The starting design is a 77-residue minibinder that lays its first and fourth helices against a nucleotidyltransferase domain-containing protein from Planctomycetota. Binding was never measured: every structure and outcome here comes from computational prediction.

Target: MDKNAVLEILSRFRKALESKDIRIAKMILFGSYATGTYKEGSDIDVVVISEDFSGKDYWERIDILSDAIYKVFEPIEAVAMTLEEWEKKESSVVDYVKDGEVIYG

Starting binder: MSEKEKFLEWLKRKLSELLGNEEVIKKLKKYSGGDGDSFIKIVRKMVNDEDSDDDESIKTLYKLLQFFRYILYIPAQ

Predicted complex (target, then binder):
């Protein structure tokens, strides 16, 4: 699957999230598709940034992501953050996303 | 194979890989306070069950994949 197909998939994923009242501030593609090292079977790694995740715990965020993923049926591994969480970069995910590409927002 | 079937195959493959990872098992036991063995047994049963292809099962497998990835990649303090 090439990068243009991934961008189309992520557009569908974004629209699925917006239908669940998650207003997307940014989407950041990372991992092999962002670095150009992808191969057949690579996962799509994305950070989803929205203020609508504020006040939601981990499981609430995963429920939202899973519902949107179910509308898309693609190998998306998504991380949900608020803008504040992204700017603080307090998790080990930060090391994986430093080479990320902003694909929306 | 349909998009849904390919997605389910991907989920089961990823979960099988994580269930064979000793670091994941160790961290799960630390988080669960001892309930991790029962939880892992249930997840293995779901991954190996060819009849677990309904909507709720697929969503549950995805949530489990994200949880296992979270505990592996973001160490607890």
């Amino acid at each position: 699957m090439d990068k243009n197909a991934v961008l189309e998939i992520l557009s569908r994923f974004r629209k699925a999230l917006e239908s669940k009242d998650i207003r997307i501030a940014k989407m950041i593609l990372f991992g092999s598709y962002a670095t150009g090292t992808y191969k057949e079977g690579s996962d799509i790694d994305v950070v989803v940034i929205s203020e609508d995740f504020s006040g939601k715990d981990y499981w609430e965020r995963i429920d939202i992501l899973s519902d949107a993923i179910y509308k898309v049926f693609e190998p998306i591994e998504a991380v949900a953050m608020t803008l504040e969480e992204w700017e603080k970069k307090e998790s080990s995910v930060v090391d994986y996303v430093k080479d990320g590409e902003v694909i929306y927002g | 194979m349909s998009e849904k079937e390919k997605f389910l195959e991907w989920l089961k493959r990823k979960l099988s890989e994580l269930l064979g990872n000793e670091e994941v098992i160790k961290k799960l036991k630390k988080y669960s306070g001892g309930d991790g063995d029962s939880f892992i047994k249930i997840v293995r049963k779901m991954v190996n069950d060819e009849d677990s292809d309904d909507d709720e099962s697929i969503k549950t497998l995805y949530k489990l994949l994200q949880f296992f990835r979270y505990i592996l990649y973001i160490p607890a303090q």

From binder helix 1, F7 rests against target I69, F73 and E74, while W10 and K14 reach the acidic target residues D43 and E77. Helix 4 follows the target helix that carries Y58, W59, I62 and Y70, and binder K59 and K63 form salt bridges with target D67 and D63. Each step is compared with the baseline, the best design so far.

What does Y31L do in binder helix 2?

Prediction: It is computed to be neutral, so the baseline stays. Neither tyrosine nor leucine holds a lasting contact with the target, which probably explains the indifference.

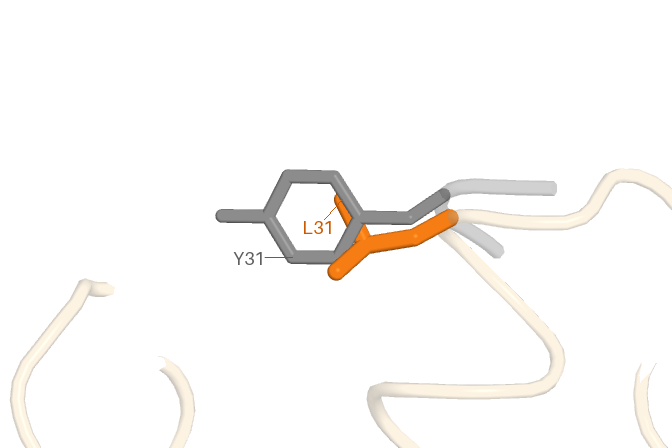
Y31L has no target residue near enough to draw; close-ups show the old side chain in gray, the new in orange and target residues in blue. Here and below, any dashes link polar atoms that lie close in one sampled model; a bond that most other predictions lack is treated as absent in the text.

How does I58V fare in binder helix 4?

Prediction: No real change is expected, and it is not kept. Valine is a carbon shorter than isoleucine but still meets target Y70, so the extra carbon appears dispensable.

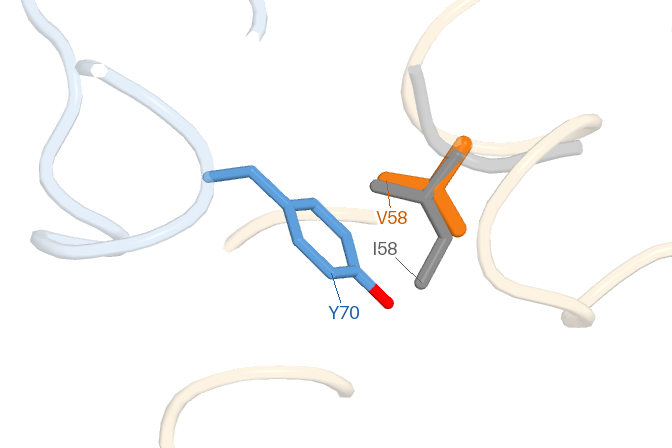
I58V beside target Y70.

What follows from Y70K, further along that binder helix?

Prediction: The substitution is predicted to be neutral and is set aside. Lysine lies against target Y58 as the tyrosine did, perhaps using its hydrocarbon stem in place of the ring. The backbone hydrogen bonds from binder F67 to target Y58 and from binder Y73 to target S92 disappear at no evident net cost.

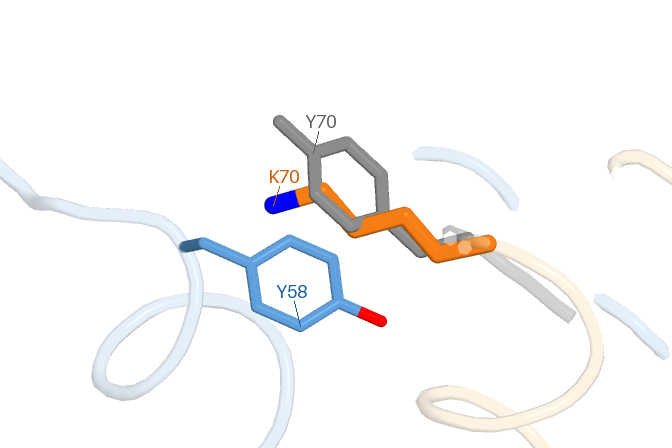
Binder Y70K with target Y58.

What happens when binder helix 4 takes K59R/Y62R?

Prediction: This is a far poorer predicted binder, and both substitutions are dropped. Binder K59 paired with target D67 and leaned on target Y70, while binder Y62 covered target S66 and I69 and hydrogen-bonded to the backbone of target I76. The variant cannot be placed reliably, so its contacts are unknown. A charged arginine may suit the nonpolar surface of I69 badly, but neither substitution was tried alone.

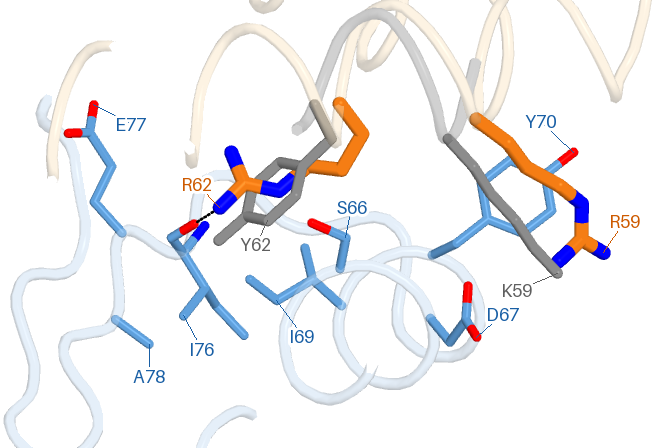
K59R/Y62R among target residues including S66, D67, I69, Y70 and I76.

What is the effect of D55E, early in binder helix 4?

Prediction: It is computed to be favorable, and E55 joins the baseline. Aspartate both touched and hydrogen-bonded to target Y70; the longer glutamate keeps the contact without the bond. Binder K59 now settles against target S66 and D67, and binder Y62 reaches target L65. Meanwhile, binder K4 loses its hydrogen bond to target Y70, and binder Q66 leaves target I62. The benefit may come from a shift in how the helix sits.

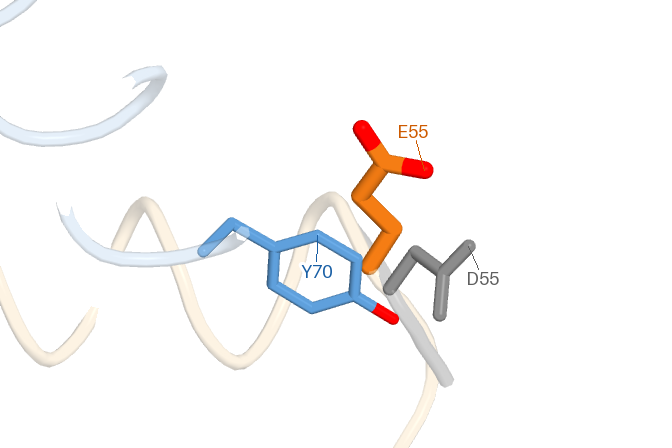
D55E next to target Y70.

How does the design respond to F7L in binder helix 1?

Prediction: The change is expected to hurt, so F7 stays. Leucine still touches target I69 and F73 but misses E74. Elsewhere, binder Y62 gains a hydrogen bond to the backbone of target A78, and binder F67 no longer rests against target Y58. The broad aromatic ring probably fills this patch better than a smaller, branched side chain.

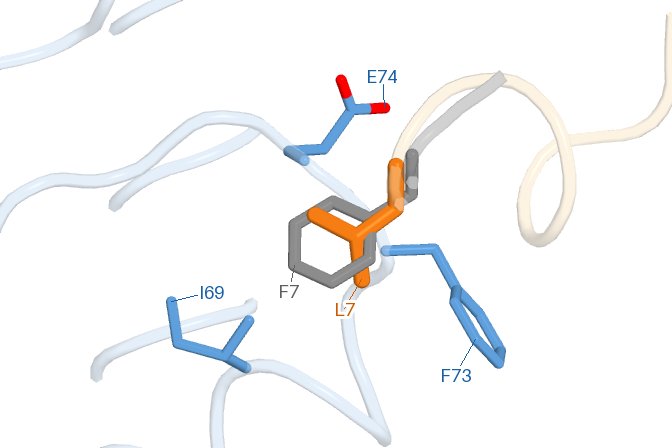
F7L with target I69, F73 and E74.

What does R69H do in binder helix 4?

Prediction: It is predicted to be neutral, leaving the baseline as it is. There, arginine forms salt bridges with target D45 and E77. Histidine stays against E77 and offers a hydrogen bond instead, suggesting that the charge pairing adds little.

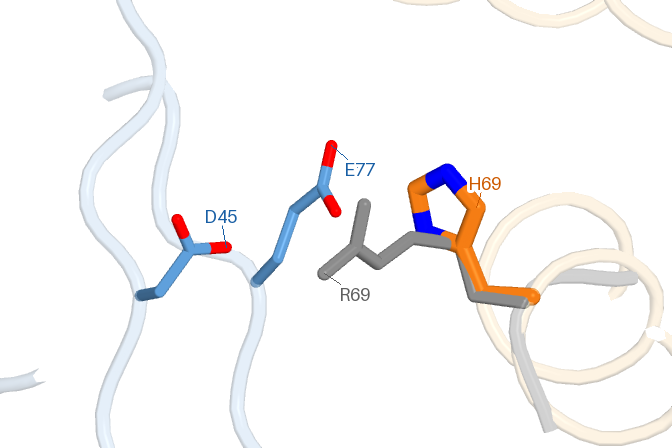
R69H near target D45 and E77.

And R69A at the same binder position?

Prediction: Neither a gain nor a loss is predicted, and R69 remains. Alanine only grazes target E77, while binder Q66 regains contact with target I62. Surface salt bridges often repay little more than the cost of taking their charges out of water, which could explain why both replacements are tolerated.

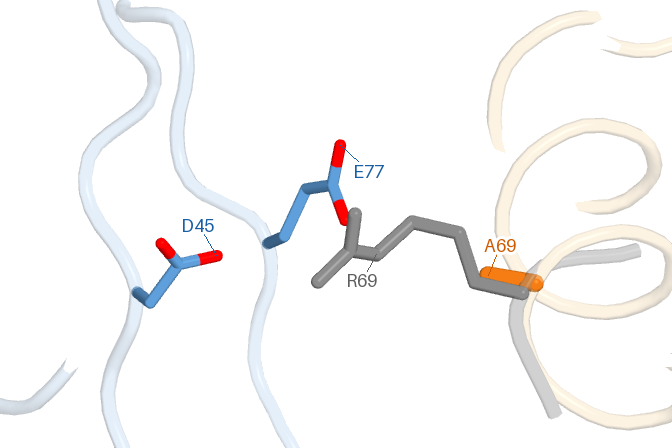
R69A near target D45 and E77.

What comes of I74Y, in the loop after binder helix 4?

Prediction: The variant is a comparable predicted binder and is not adopted. Isoleucine brushes target S92, and tyrosine makes an equally faint contact with target V79. Neighboring binder Y73 also comes away from target V93 and Y96. The larger ring seems to find no useful site.

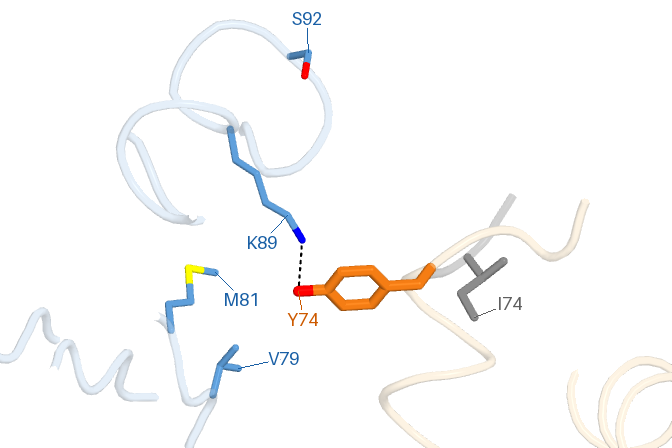
I74Y with target V79, M81, K89 and S92.

How does Y73L fare at the end of binder helix 4?

Prediction: It is computed to make little difference, so Y73 stays. Leucine preserves both the backbone hydrogen bond to target S92 and the contact with target V93 and Y96. Nonpolar bulk appears to serve as well as the phenol ring.

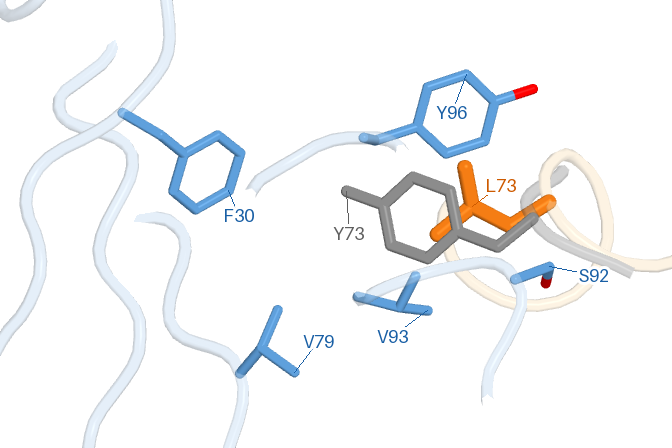
Y73L among target F30, V79, S92, V93 and Y96.

What happens with Q66F in binder helix 4?

Prediction: The result is a predicted loss, and Q66 is retained. Phenylalanine keeps the backbone hydrogen bond to target Y58 and adds contact with target I62 and A78. However, binder Y62 parts from target L65, and binder F67 stops resting on target Y58. The ring may win its own contacts by displacing its neighbors.

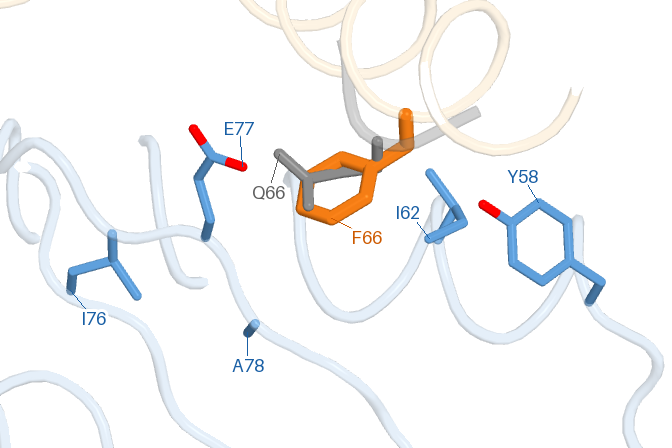
Q66F with target Y58, I62, I76, E77 and A78.

What about F67I, one binder residue along?

Prediction: This is expected to be neutral and is not carried forward. Phenylalanine lies against target Y58 and W59, with a backbone hydrogen bond to Y58. Isoleucine gives up Y58 and sits against target W59 and I62, apparently an even trade within one hydrophobic patch.

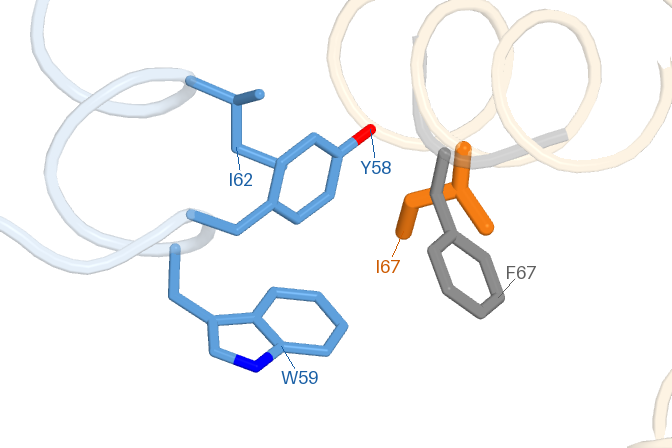
F67I beside target Y58, W59 and I62.

How does K63W in binder helix 4 affect the design?

Prediction: It is predicted to be deleterious, so K63 stays. Lysine runs along target I62, D63 and S66 and forms a salt bridge with D63; tryptophan contacts target W59 and I62 instead. Binder Q66 and Y70 pick up contacts, but binder Y62 loses target L65 and binder F67 loses target Y58. The missing charge pair, the added bulk or both could be responsible.

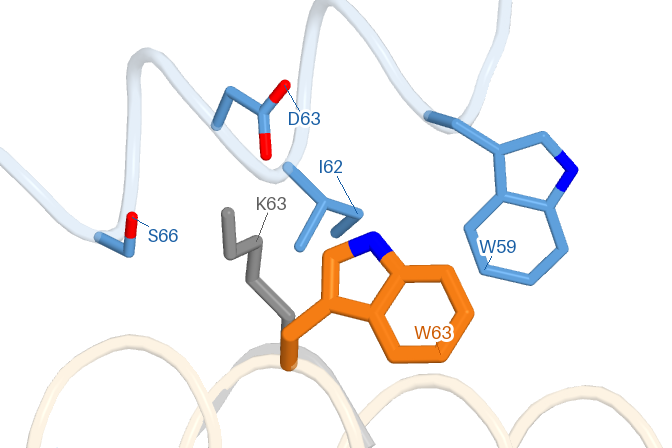
K63W with target W59, I62, D63 and S66.

What does K4R do near the start of binder helix 1?

Prediction: Modelled binding is about the same, and K4 remains. Arginine keeps the positive charge and the contact with target F73. It also adds a hydrogen bond to target Y70, which brings no apparent advantage.

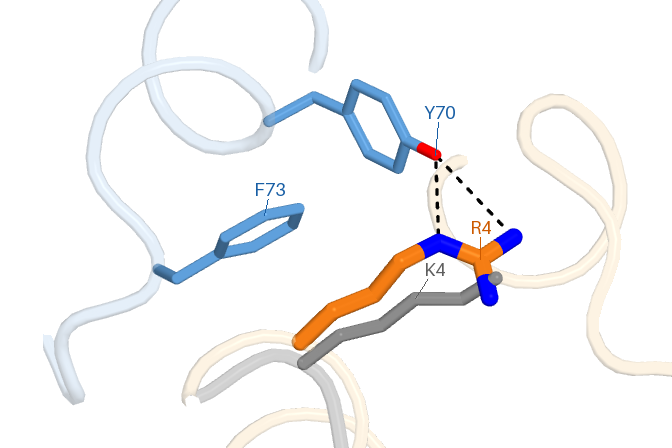
K4R next to target Y70 and F73.

What is the effect of Y70D in binder helix 4?

Prediction: It is expected to help, and D70 enters the baseline. Aspartate stays against target Y58 and hydrogen-bonds to it, while the backbone bonds from binder Q66 and F67 to that residue vanish. Neither tyrosine nor lysine made this direct bond, so a short, well-placed acceptor may be what Y58 favors.

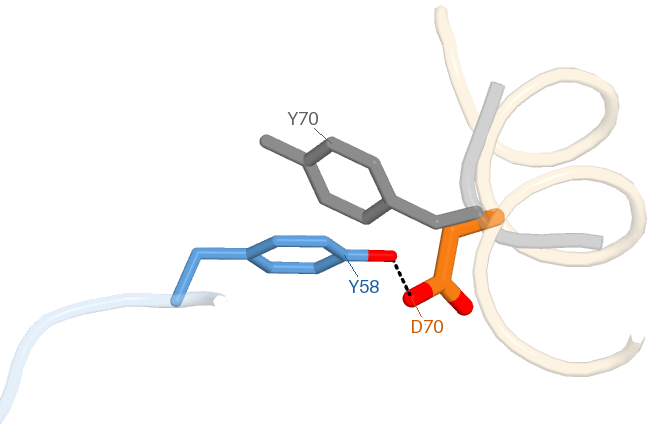
Binder Y70D with target Y58.

How does D70E at that binder position compare?

Prediction: It is computed to be unfavorable, and D70 is kept. Glutamate still touches target Y58 but no longer hydrogen-bonds to it. The backbone bond from binder Q66 to Y58 returns, and that from binder Y73 to target S92 goes. With charge unchanged, the likely problem is an extra methylene that misplaces the carboxylate.

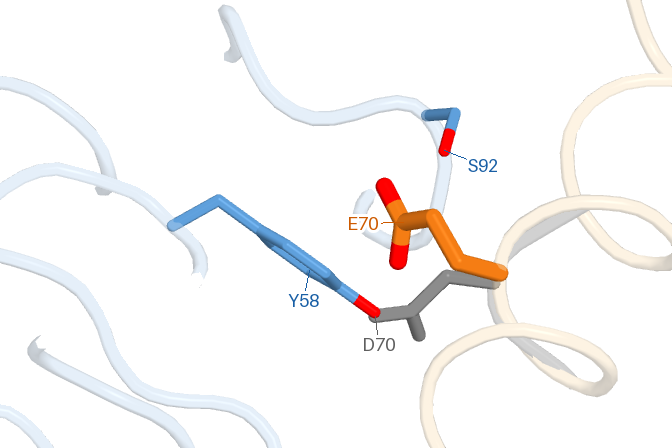
D70E with target Y58 and S92.

What follows from K4M in binder helix 1?

Prediction: A large loss is predicted, so the baseline keeps K4. Lysine rested against target F73, whereas the methionine variant has no trustworthy modelled position on the target. Since arginine was tolerated, positive charge may matter here, although the contact with F73 does not explain so large an effect.

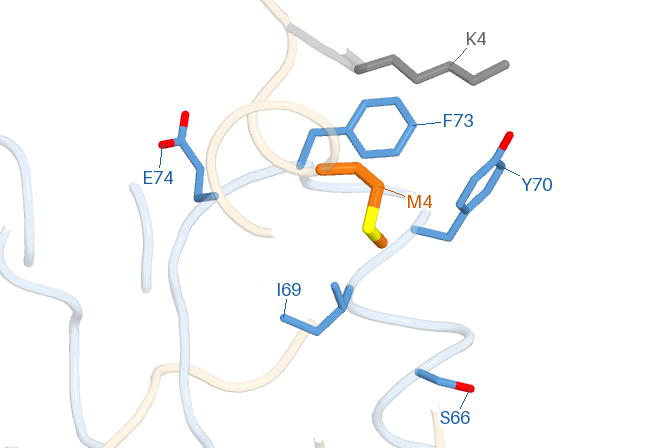
K4M laid onto the earlier design's pose, with target S66, I69, Y70, F73 and E74.

What happens when binder helix 4 takes Y62I/L65M?

Prediction: The pair gives a better predicted binder, and both are kept. Isoleucine gives up the tyrosine's contact with target L65 and its hydrogen bond to the backbone of target I76, but holds target S66 and I69 and adds Y70. Methionine lies against target E77, which leucine only skimmed. Binder W10 loses target E77, and binder K59 loses target S66. A closer side-chain fit may outweigh these losses, though the credit cannot be assigned to either substitution.

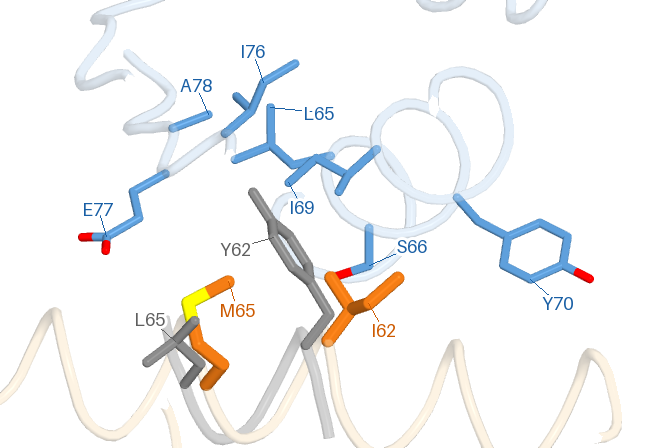
Y62I/L65M among target residues including L65, S66, I69, Y70, I76 and E77.

The best design overall carries D55E/Y62I/L65M/Y70D. It is a far better predicted binder than the start, and its interface is modelled with confidence.

Final binder: MSEKEKFLEWLKRKLSELLGNEEVIKKLKKYSGGDGDSFIKIVRKMVNDEDSDDEESIKTLIKLMQFFRDILYIPAQ

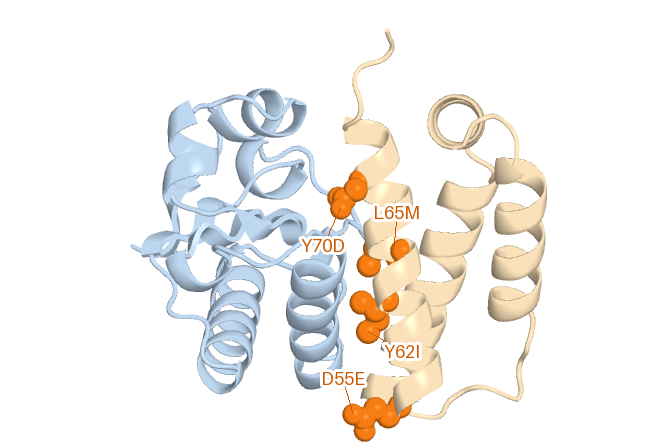
The whole final complex, with the target pale blue, the binder pale orange and side chains that differ from the start as orange spheres.

Against this target, the predictions favor nonpolar cover for target I69, Y70 and F73: an aromatic ring at binder position 7, glutamate's longer stem at 55, and isoleucine at 62, together with methionine at 65 beside target E77. They also favor a positive side chain at binder position 4, lysine at 63 facing target D63, and a short aspartate at 70 to hydrogen-bond with target Y58. Binder W10 and K14 engage target D43 but were never varied, while binder positions 31, 58, 67, 69, 73 and 74 tolerate the replacements tried.

In the binder, the predictions argue against methionine at 4, leucine at 7, bulky aromatics at 63 or 66, lengthening D70 to glutamate, and arginines at 59 and 62 together.